Substitutions in a minibinder against a zinc/iron-chelating domain-containing protein

The target is a zinc/iron-chelating domain-containing protein from Cystobacterineae.

Target sequence: MKLAEETPGSGDLRIAWRRAVTETKAVLQKADAAWSRHGCPASGECCQLSVTKRQPFLWPSEWKLLEEQLKRSRRPMPAPRPDGACPFLDAQGKRCTVYESRPFGCRTFFCHRITGPAKVPSEDTNTLLDRLAALNLAVDAEAAPRAMLEWCADAEP

Starting binder sequence: MSKRERSLRRVFEAEDIEPEGEPELIREDDGVSVYTFRRDGERYRVILYFSRHDFIYNVEIIQ

Folding the sequences together gives this model.
């Protein structure tokens, strides 16, 4: 007797993504701990794309974490900015409005600000990046990181 | 086209950049690629940061 071939339902994917997002939050918390030994000056410069011209790339689980913060805060999806800076940067260009849910790329920023050539990620950094990739690929084999600006543009109402 | 090259194209799309001519690769290491390109007559560098499996997690553009 041949069993009917099952197609994944949207409810199953919703549950799978919820679990991946929870685990992603844990990975991002470990990233903060790994970088905390150098003391953050709290200047907000690492989140100011207009100054550094930096753009993080996000896995779907990282984007979903940002969406959850917007929902908790009852805040709308931010529109793309004319200056090309991160849509989550505040109007004054000083602070990230979703700081607690920053993607991995925003948490490693200080390594790139030290003078000298760009440095390859450490083994500890790669361990976290591997975990992040595994969490997303386990739910969707075609998942890939996308630029913050791409995510925001696709989410524009 | 390699995974890193696709990432560069996605960066240009996300930043709404149309480079003048072909971007030039000037550095490629484990976890880092650096290109130069021109836009509006100005020279820029774009730095792409990758995991060891070539998944991009950050990009930086410097004039």

Nothing here is measured: every structure and every effect on binding is a computed prediction.

Is binding to the target diminished in the Ala14Val mutant? Prediction: no, it is enhanced. In the binder's first helix, Ala14 only grazes target Gln55, Ala147, Leu149 and Glu150. Valine settles against target Ala147, so its extra methyl groups probably fill a small gap. This mutant becomes the best design so far.

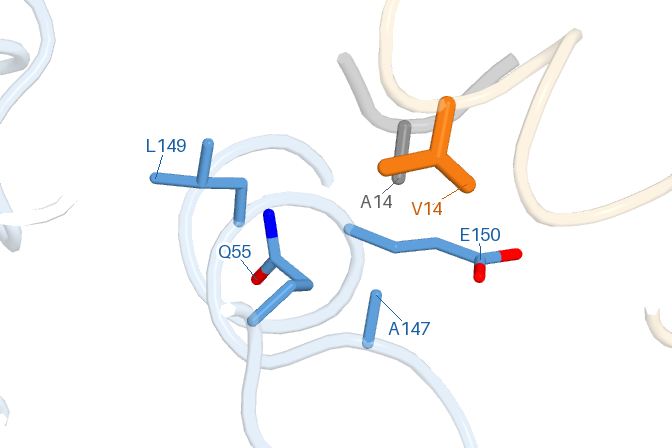
Ala14Val near target Gln55, Ala147, Leu149 and Glu150, with the old side chain gray, the new one orange and target residues blue. These views use one predicted model apiece and draw its polar contacts as dashes; the description keeps to bonds found in a majority of the models.

With Val32Leu/Arg52Tyr/Tyr57Asn, would the binder hold the target more firmly? Prediction: no, far less firmly, and no reliable bound arrangement emerges. Binder Val32 had rested on target Ala118 and Val120, loop residue Arg52 had formed salt bridges with target Glu123 and Asp130, and Tyr57, in the fourth strand, had covered target Phe104, Phe109 and Leu129. Losing the charge or the ring could each be costly.

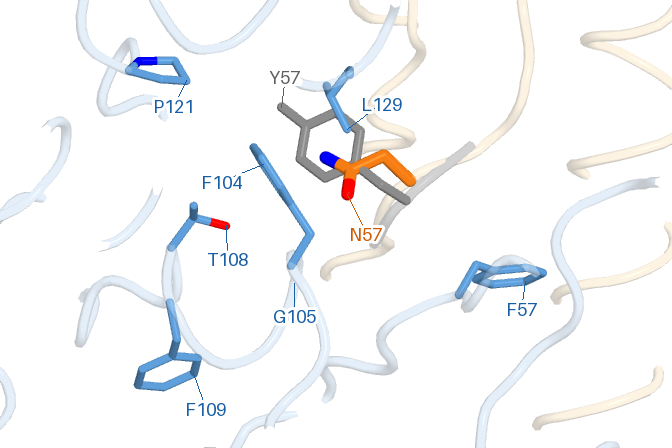
Tyr57Asn, with target Phe57, Phe104, Phe109 and Leu129 among the residues drawn.

If we make Arg10Asn/Glu15Gln/Tyr57Leu/Ile61Trp, do we lose affinity? Prediction: yes, affinity falls. The binder's helix gives up the Arg10 salt bridge to target Glu150 and the Glu15 hydrogen bond to target Gln55. Binder Leu57 keeps its backbone pairing with target Phe57 but no longer reaches target Phe104. Trp61 adds packing on target Lys53, apparently too little to compensate.

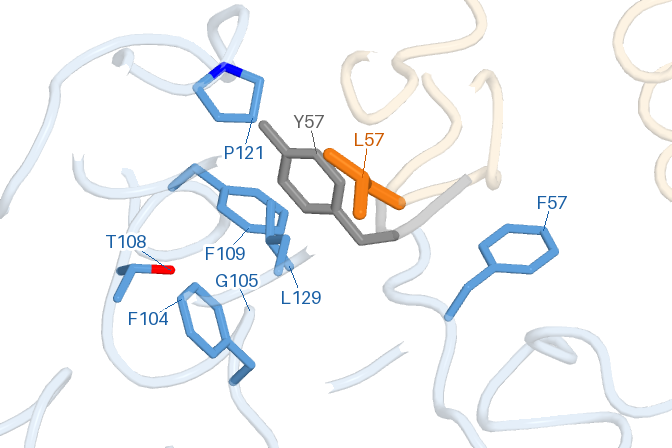
Tyr57Leu, shown with target residues including Phe57, Phe104, Phe109 and Leu129.

How would you characterise the impact of Tyr49Met/Arg52His/Asn58Tyr on the bound state? Prediction: it is greatly destabilised, leaving the binder's placement uncertain. Binder Tyr49, in the third strand, had lain against target Phe109 and Ala118, and Asn58 had hydrogen-bonded to the backbone of target Gly105. Tyrosine may be too large for that close approach, and a mostly neutral histidine is a poor replacement for the charge of Arg52.

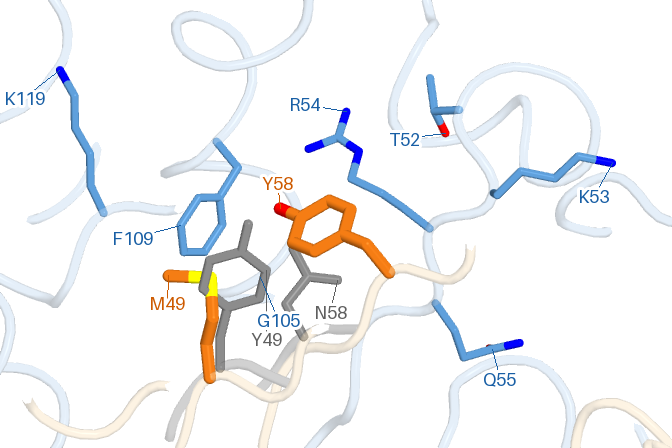
Asn58Tyr and Tyr49Met laid onto the earlier design's pose, near target Arg54, Gly105 and Phe109.

If we introduce Gly31Ser/His53Asp/Val59Ala, should we expect the binder to improve? Prediction: yes, improvement is expected. Binder loop positions 31 and 53 end up without lasting target contacts, at the cost of a hydrogen bond from His53 to target Asp130. Binder Ala59 keeps the backbone bond to target Gln55 but loses valine's packing on target Phe57. Meanwhile, binder Val14 gains target Gln55 and Leu149, and binder Arg27 and Val32 let go of the region around target Ala118. The binder may be seating its helix more closely, though no single substitution can be credited. All three are carried forward.

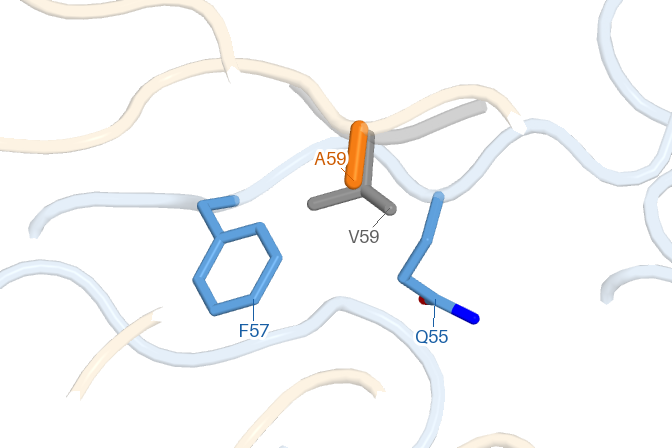
Val59Ala beside target Gln55 and Phe57.

Claim: the Ser51Leu/Phe55Met/Tyr57Leu/Glu60Lys mutant binds better than the best design so far. Agree or disagree? Prediction: disagree; it binds far worse, with no dependable docking position. Binder Phe55 had nestled among target Trp59, Ala133, Leu137 and Pro145, while Ser51 and Tyr57 both met target Leu129. Removing both rings probably weakens the hydrophobic contact, and Lys60 brings positive charge near target Lys53 and Arg54.

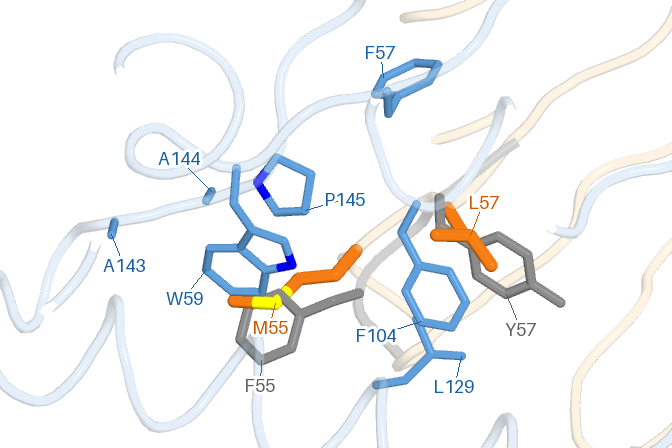
Tyr57Leu and Phe55Met, with target Phe57, Trp59, Phe104, Leu129 and Pro145.

Is binding diminished in the Val14Phe/Glu15Tyr/Ser51Arg/Ala59Leu mutant? Prediction: yes, severely, and the complex cannot be modelled with confidence. Every substitution adds bulk. Binder positions 14, 15 and 59 all adjoin target Gln55, and Ser51 already touches target Leu129, so crowding is a plausible cause.

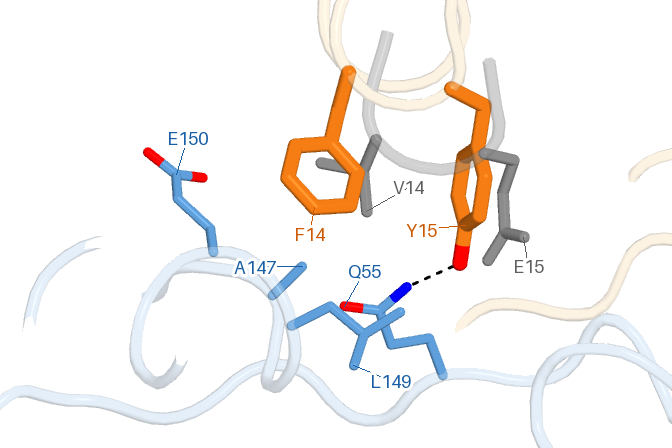
Val14Phe and Glu15Tyr near target Gln55, Ala147, Leu149 and Glu150.

With Thr36Ser/Tyr49Phe/Phe55Tyr, would the binder hold on more firmly? Prediction: no, about as firmly as before. Binder position 36, in the second strand, makes no lasting target contact with either residue. Phe49 loses tyrosine's contacts with target Phe109 and Ala118, while Tyr55 occupies the same hydrophobic site as phenylalanine. The best design so far is unchanged.

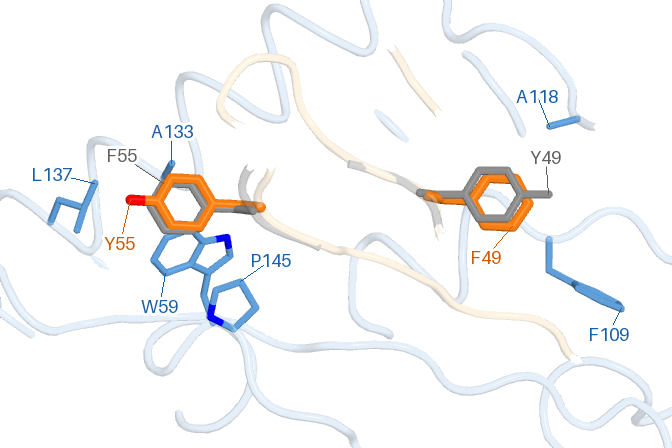
Phe55Tyr and Tyr49Phe, with target Trp59, Phe109, Ala118, Ala133, Leu137 and Pro145.

If we make Tyr49Phe alone, do we lose affinity? Prediction: no, affinity is kept. Without its hydroxyl, the binder's ring again loses touch with target Phe109 and Ala118, which suggests that these contacts contribute little.

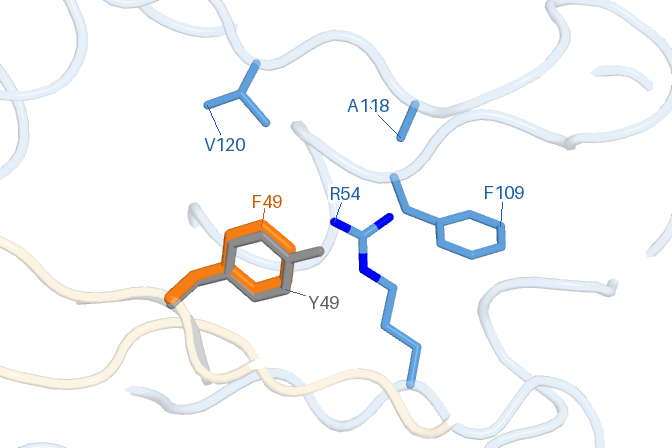
Tyr49Phe near target Arg54, Phe109, Ala118 and Val120.

What is the impact of Phe55Tyr alone on the bound state? Prediction: it is essentially unaltered. Either ring sits against target Trp59, Ala133, Leu137 and Pro145, so the site seems to accept a hydroxyl without rewarding it. Added packing between binder Arg10 and target Glu150 makes no evident difference. Neither this substitution nor Tyr49Phe is adopted on its own.

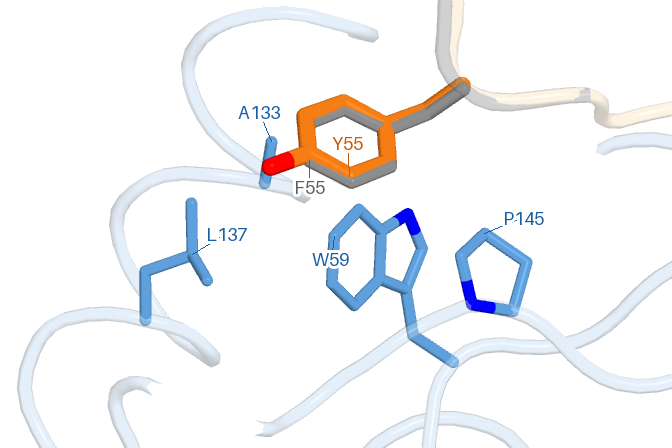
Phe55Tyr among target Trp59, Ala133, Leu137 and Pro145.

If we introduce Val14Tyr/Asn58Glu/Ala59Leu/Ile61His, should we expect improvement? Prediction: no, expect a steep decline, with no well-defined complex. Binder Asn58 had hydrogen-bonded to target Arg54 and Gly105, while Ala59 and Ile61 paired through their backbones with target Gln55 and Lys53. Glutamate cannot donate a hydrogen bond as asparagine does, and larger residues at 14 and 59 may again crowd target Gln55.

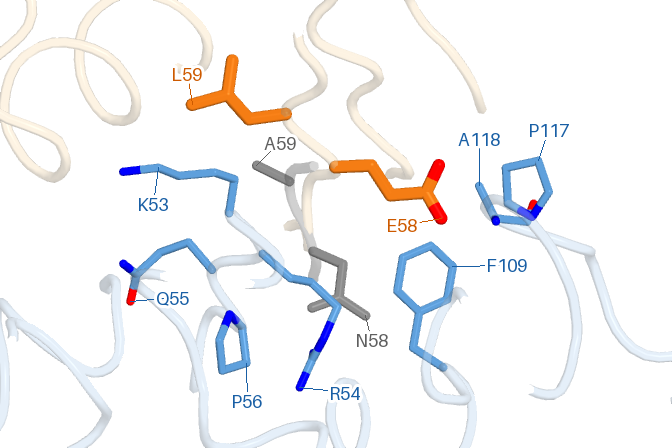
Asn58Glu and Ala59Leu laid onto the earlier design's pose, near target Lys53, Arg54, Gln55 and Phe109.

Claim: the Ile56Val/Tyr57Arg/Asn58Lys/Glu60Pro mutant binds better than the best design so far. Agree or disagree? Prediction: disagree; it binds far worse and finds no convincing position on the target. Binder Ile56 had leaned on target Phe57, and Tyr57 on target Phe104 and Leu129. Arginine puts a charge on this nonpolar surface, lysine displaces the hydrogen-bonding amide of Asn58, and proline probably distorts the pairing strand.

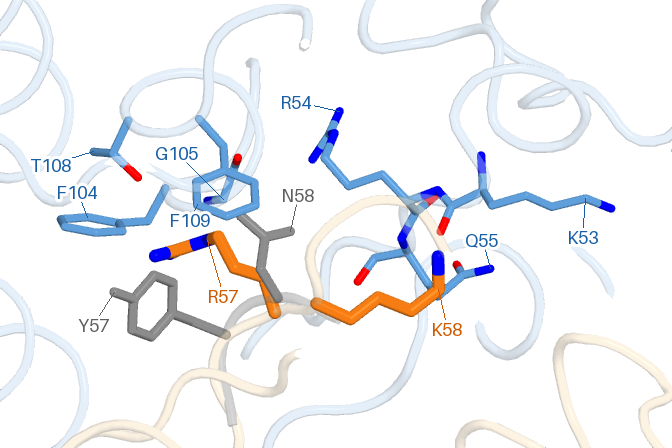
Tyr57Arg and Asn58Lys laid onto the earlier design's pose, near target Arg54, Phe104, Gly105, Thr108 and Phe109.

Is binding diminished in the Ile47Leu/Tyr49Ile/Phe55Met/Ala59Ile mutant? Prediction: yes, greatly, and the binding geometry is unresolved. Binder Ile47 had no regular target contact, and the contacts of Tyr49 appear dispensable. Likelier causes are the loss of the Phe55 ring beside target Trp59 and extra bulk at binder position 59, although changes to the binder's own fold are possible.

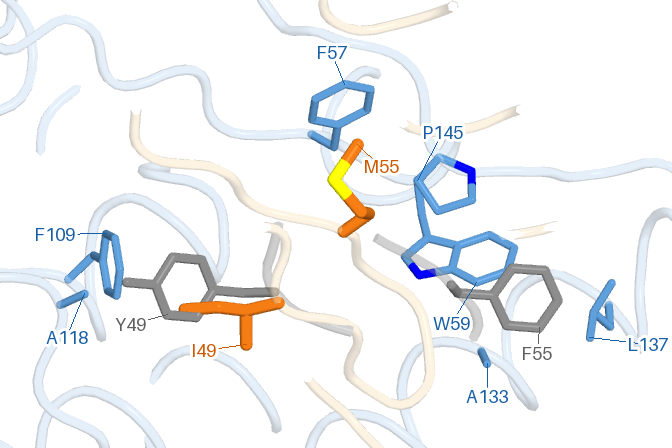
Phe55Met and Tyr49Ile laid onto the earlier design's pose, near target Trp59, Phe109, Ala118 and Leu137.

With Glu13Arg, would the binder hold on more firmly? Prediction: no, far less firmly, with no trustworthy model of the complex. Binder Glu13 has no lasting target contact, so the interface does not explain this. It does lie about one helical turn from binder Arg10, and an arginine here might replace attraction within the helix with repulsion.

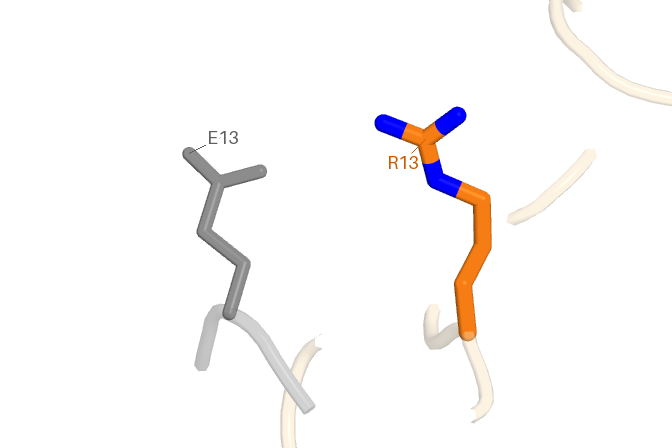
Glu13Arg laid onto the earlier design's pose, with no target residue close enough to be drawn.

If we make Ser2Thr/Arg10Ala/Glu13Arg/Phe55Tyr, do we lose affinity? Prediction: no, we gain it. Binder Arg13 takes over the salt bridge to target Glu150 from Arg10, and Ala10 now rests on target Phe57. Binder Thr2 stays clear of the target, and Tyr55 retains the contacts of phenylalanine. Since Glu13Arg alone is predicted to be harmful and Phe55Tyr neutral, a reasonable inference is that Arg13 works once the neighbouring arginine is gone. All four substitutions enter the best design so far.

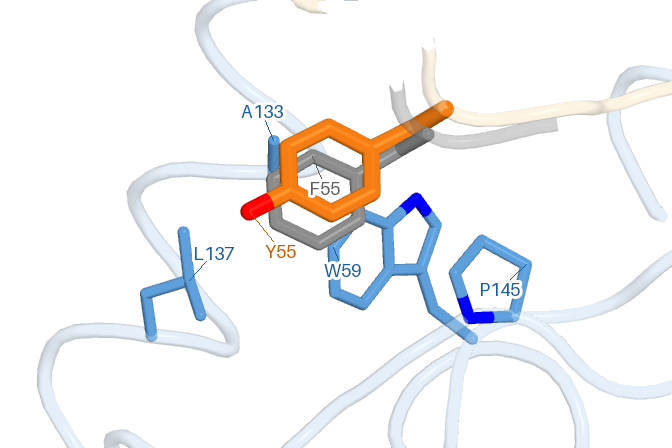
Phe55Tyr with target Trp59, Ala133, Leu137 and Pro145.

How does Val14Ile/Glu18Thr/Thr36Ser/Ala59Val affect the bound state? Prediction: it is destabilised. Binder Ile14 keeps target Ala147 but loses Gln55 and Leu149, and binder Ala10 comes away from target Phe57. Val59 packs against target Gln55 and Phe57, while binder positions 18 and 36 stay out of the interface. The added bulk at 14 and 59 may prop the helix away from the target.

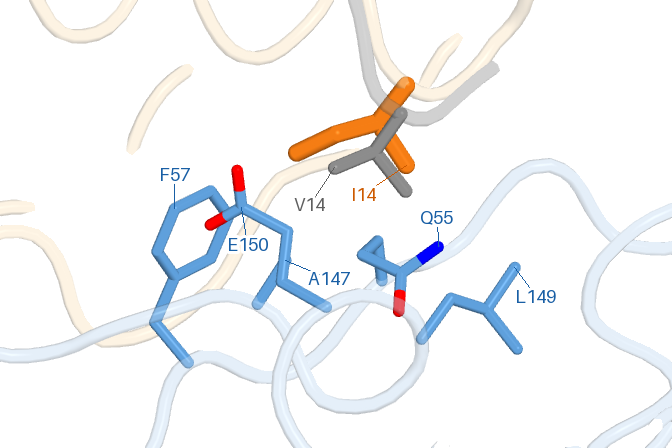
Val14Ile near target Gln55, Phe57, Ala147, Leu149 and Glu150.

If we introduce Glu15Arg, should we expect improvement? Prediction: no, expect no meaningful change. The binder trades its hydrogen bond to target Gln55 for bonds to the backbone of target Leu49 and Arg54, plus packing on Leu49. Binder Val14 also loses target Leu149. Gains and losses seem to balance, and Glu15 is retained.

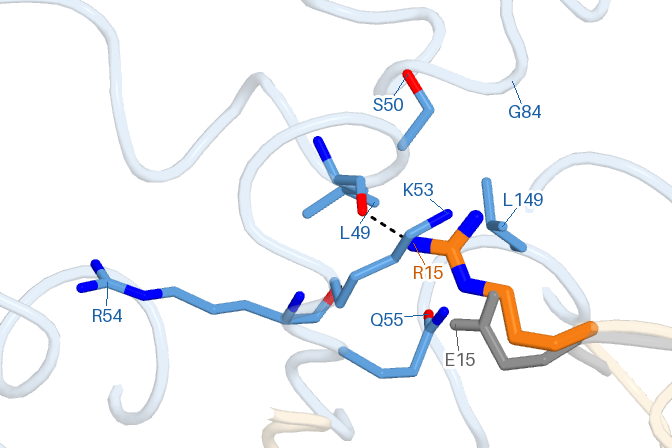
Glu15Arg, with target Leu49, Arg54, Gln55 and Leu149 among the residues drawn.

The best design overall carries Ser2Thr/Arg10Ala/Glu13Arg/Ala14Val/Gly31Ser/His53Asp/Phe55Tyr/Val59Ala. It is predicted to bind far better than the starting binder, with a confidently modelled interface.

Final binder sequence: MTKRERSLRAVFRVEDIEPEGEPELIREDDSVSVYTFRRDGERYRVILYFSRDDYIYNAEIIQ

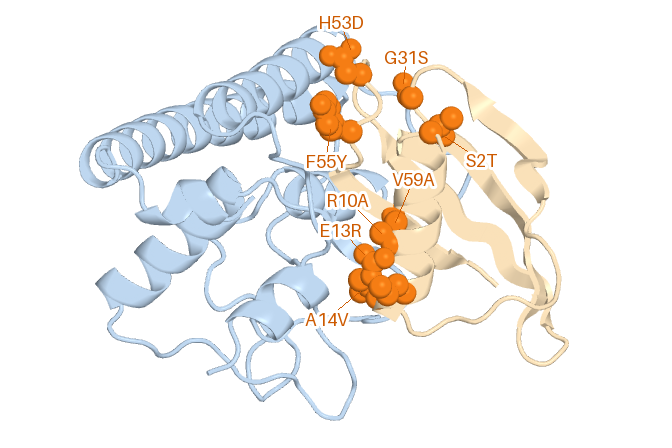
The whole final complex, with the target pale blue, the binder pale orange and side chains that differ from the start as orange spheres.

For this target, the predictions favor a binder strand whose backbone at positions 57, 59 and 61 pairs with target Phe57, Gln55 and Lys53. They favor Phe or Tyr at binder position 55 for the site around target Trp59 and Leu137, and Tyr57 against target Phe104 and Leu129. Binder Asn58 supplies hydrogen bonds to target Gly105 and Thr108, and Arg52 a salt bridge to target Asp130. The nearby binder Asp53 faces that same negative charge, so it should not be assumed helpful.

On the binder's helix, the predictions favor compact nonpolar residues: Ala10 and Val11 against target Phe57, and Val14 against target Gln55, Ala147 and Leu149, with Arg13 reaching target Glu150. Position 15 accepts Glu or Arg, and position 49 Tyr or Phe. They argue against arginines at both 10 and 13, residues larger than valine at 14 or alanine at 59, loss of the rings at 55 and 57, and replacement of Arg52 or Asn58. Apart from the paired arginines, these cautions rest on mutants with several substitutions, so the share of each remains uncertain.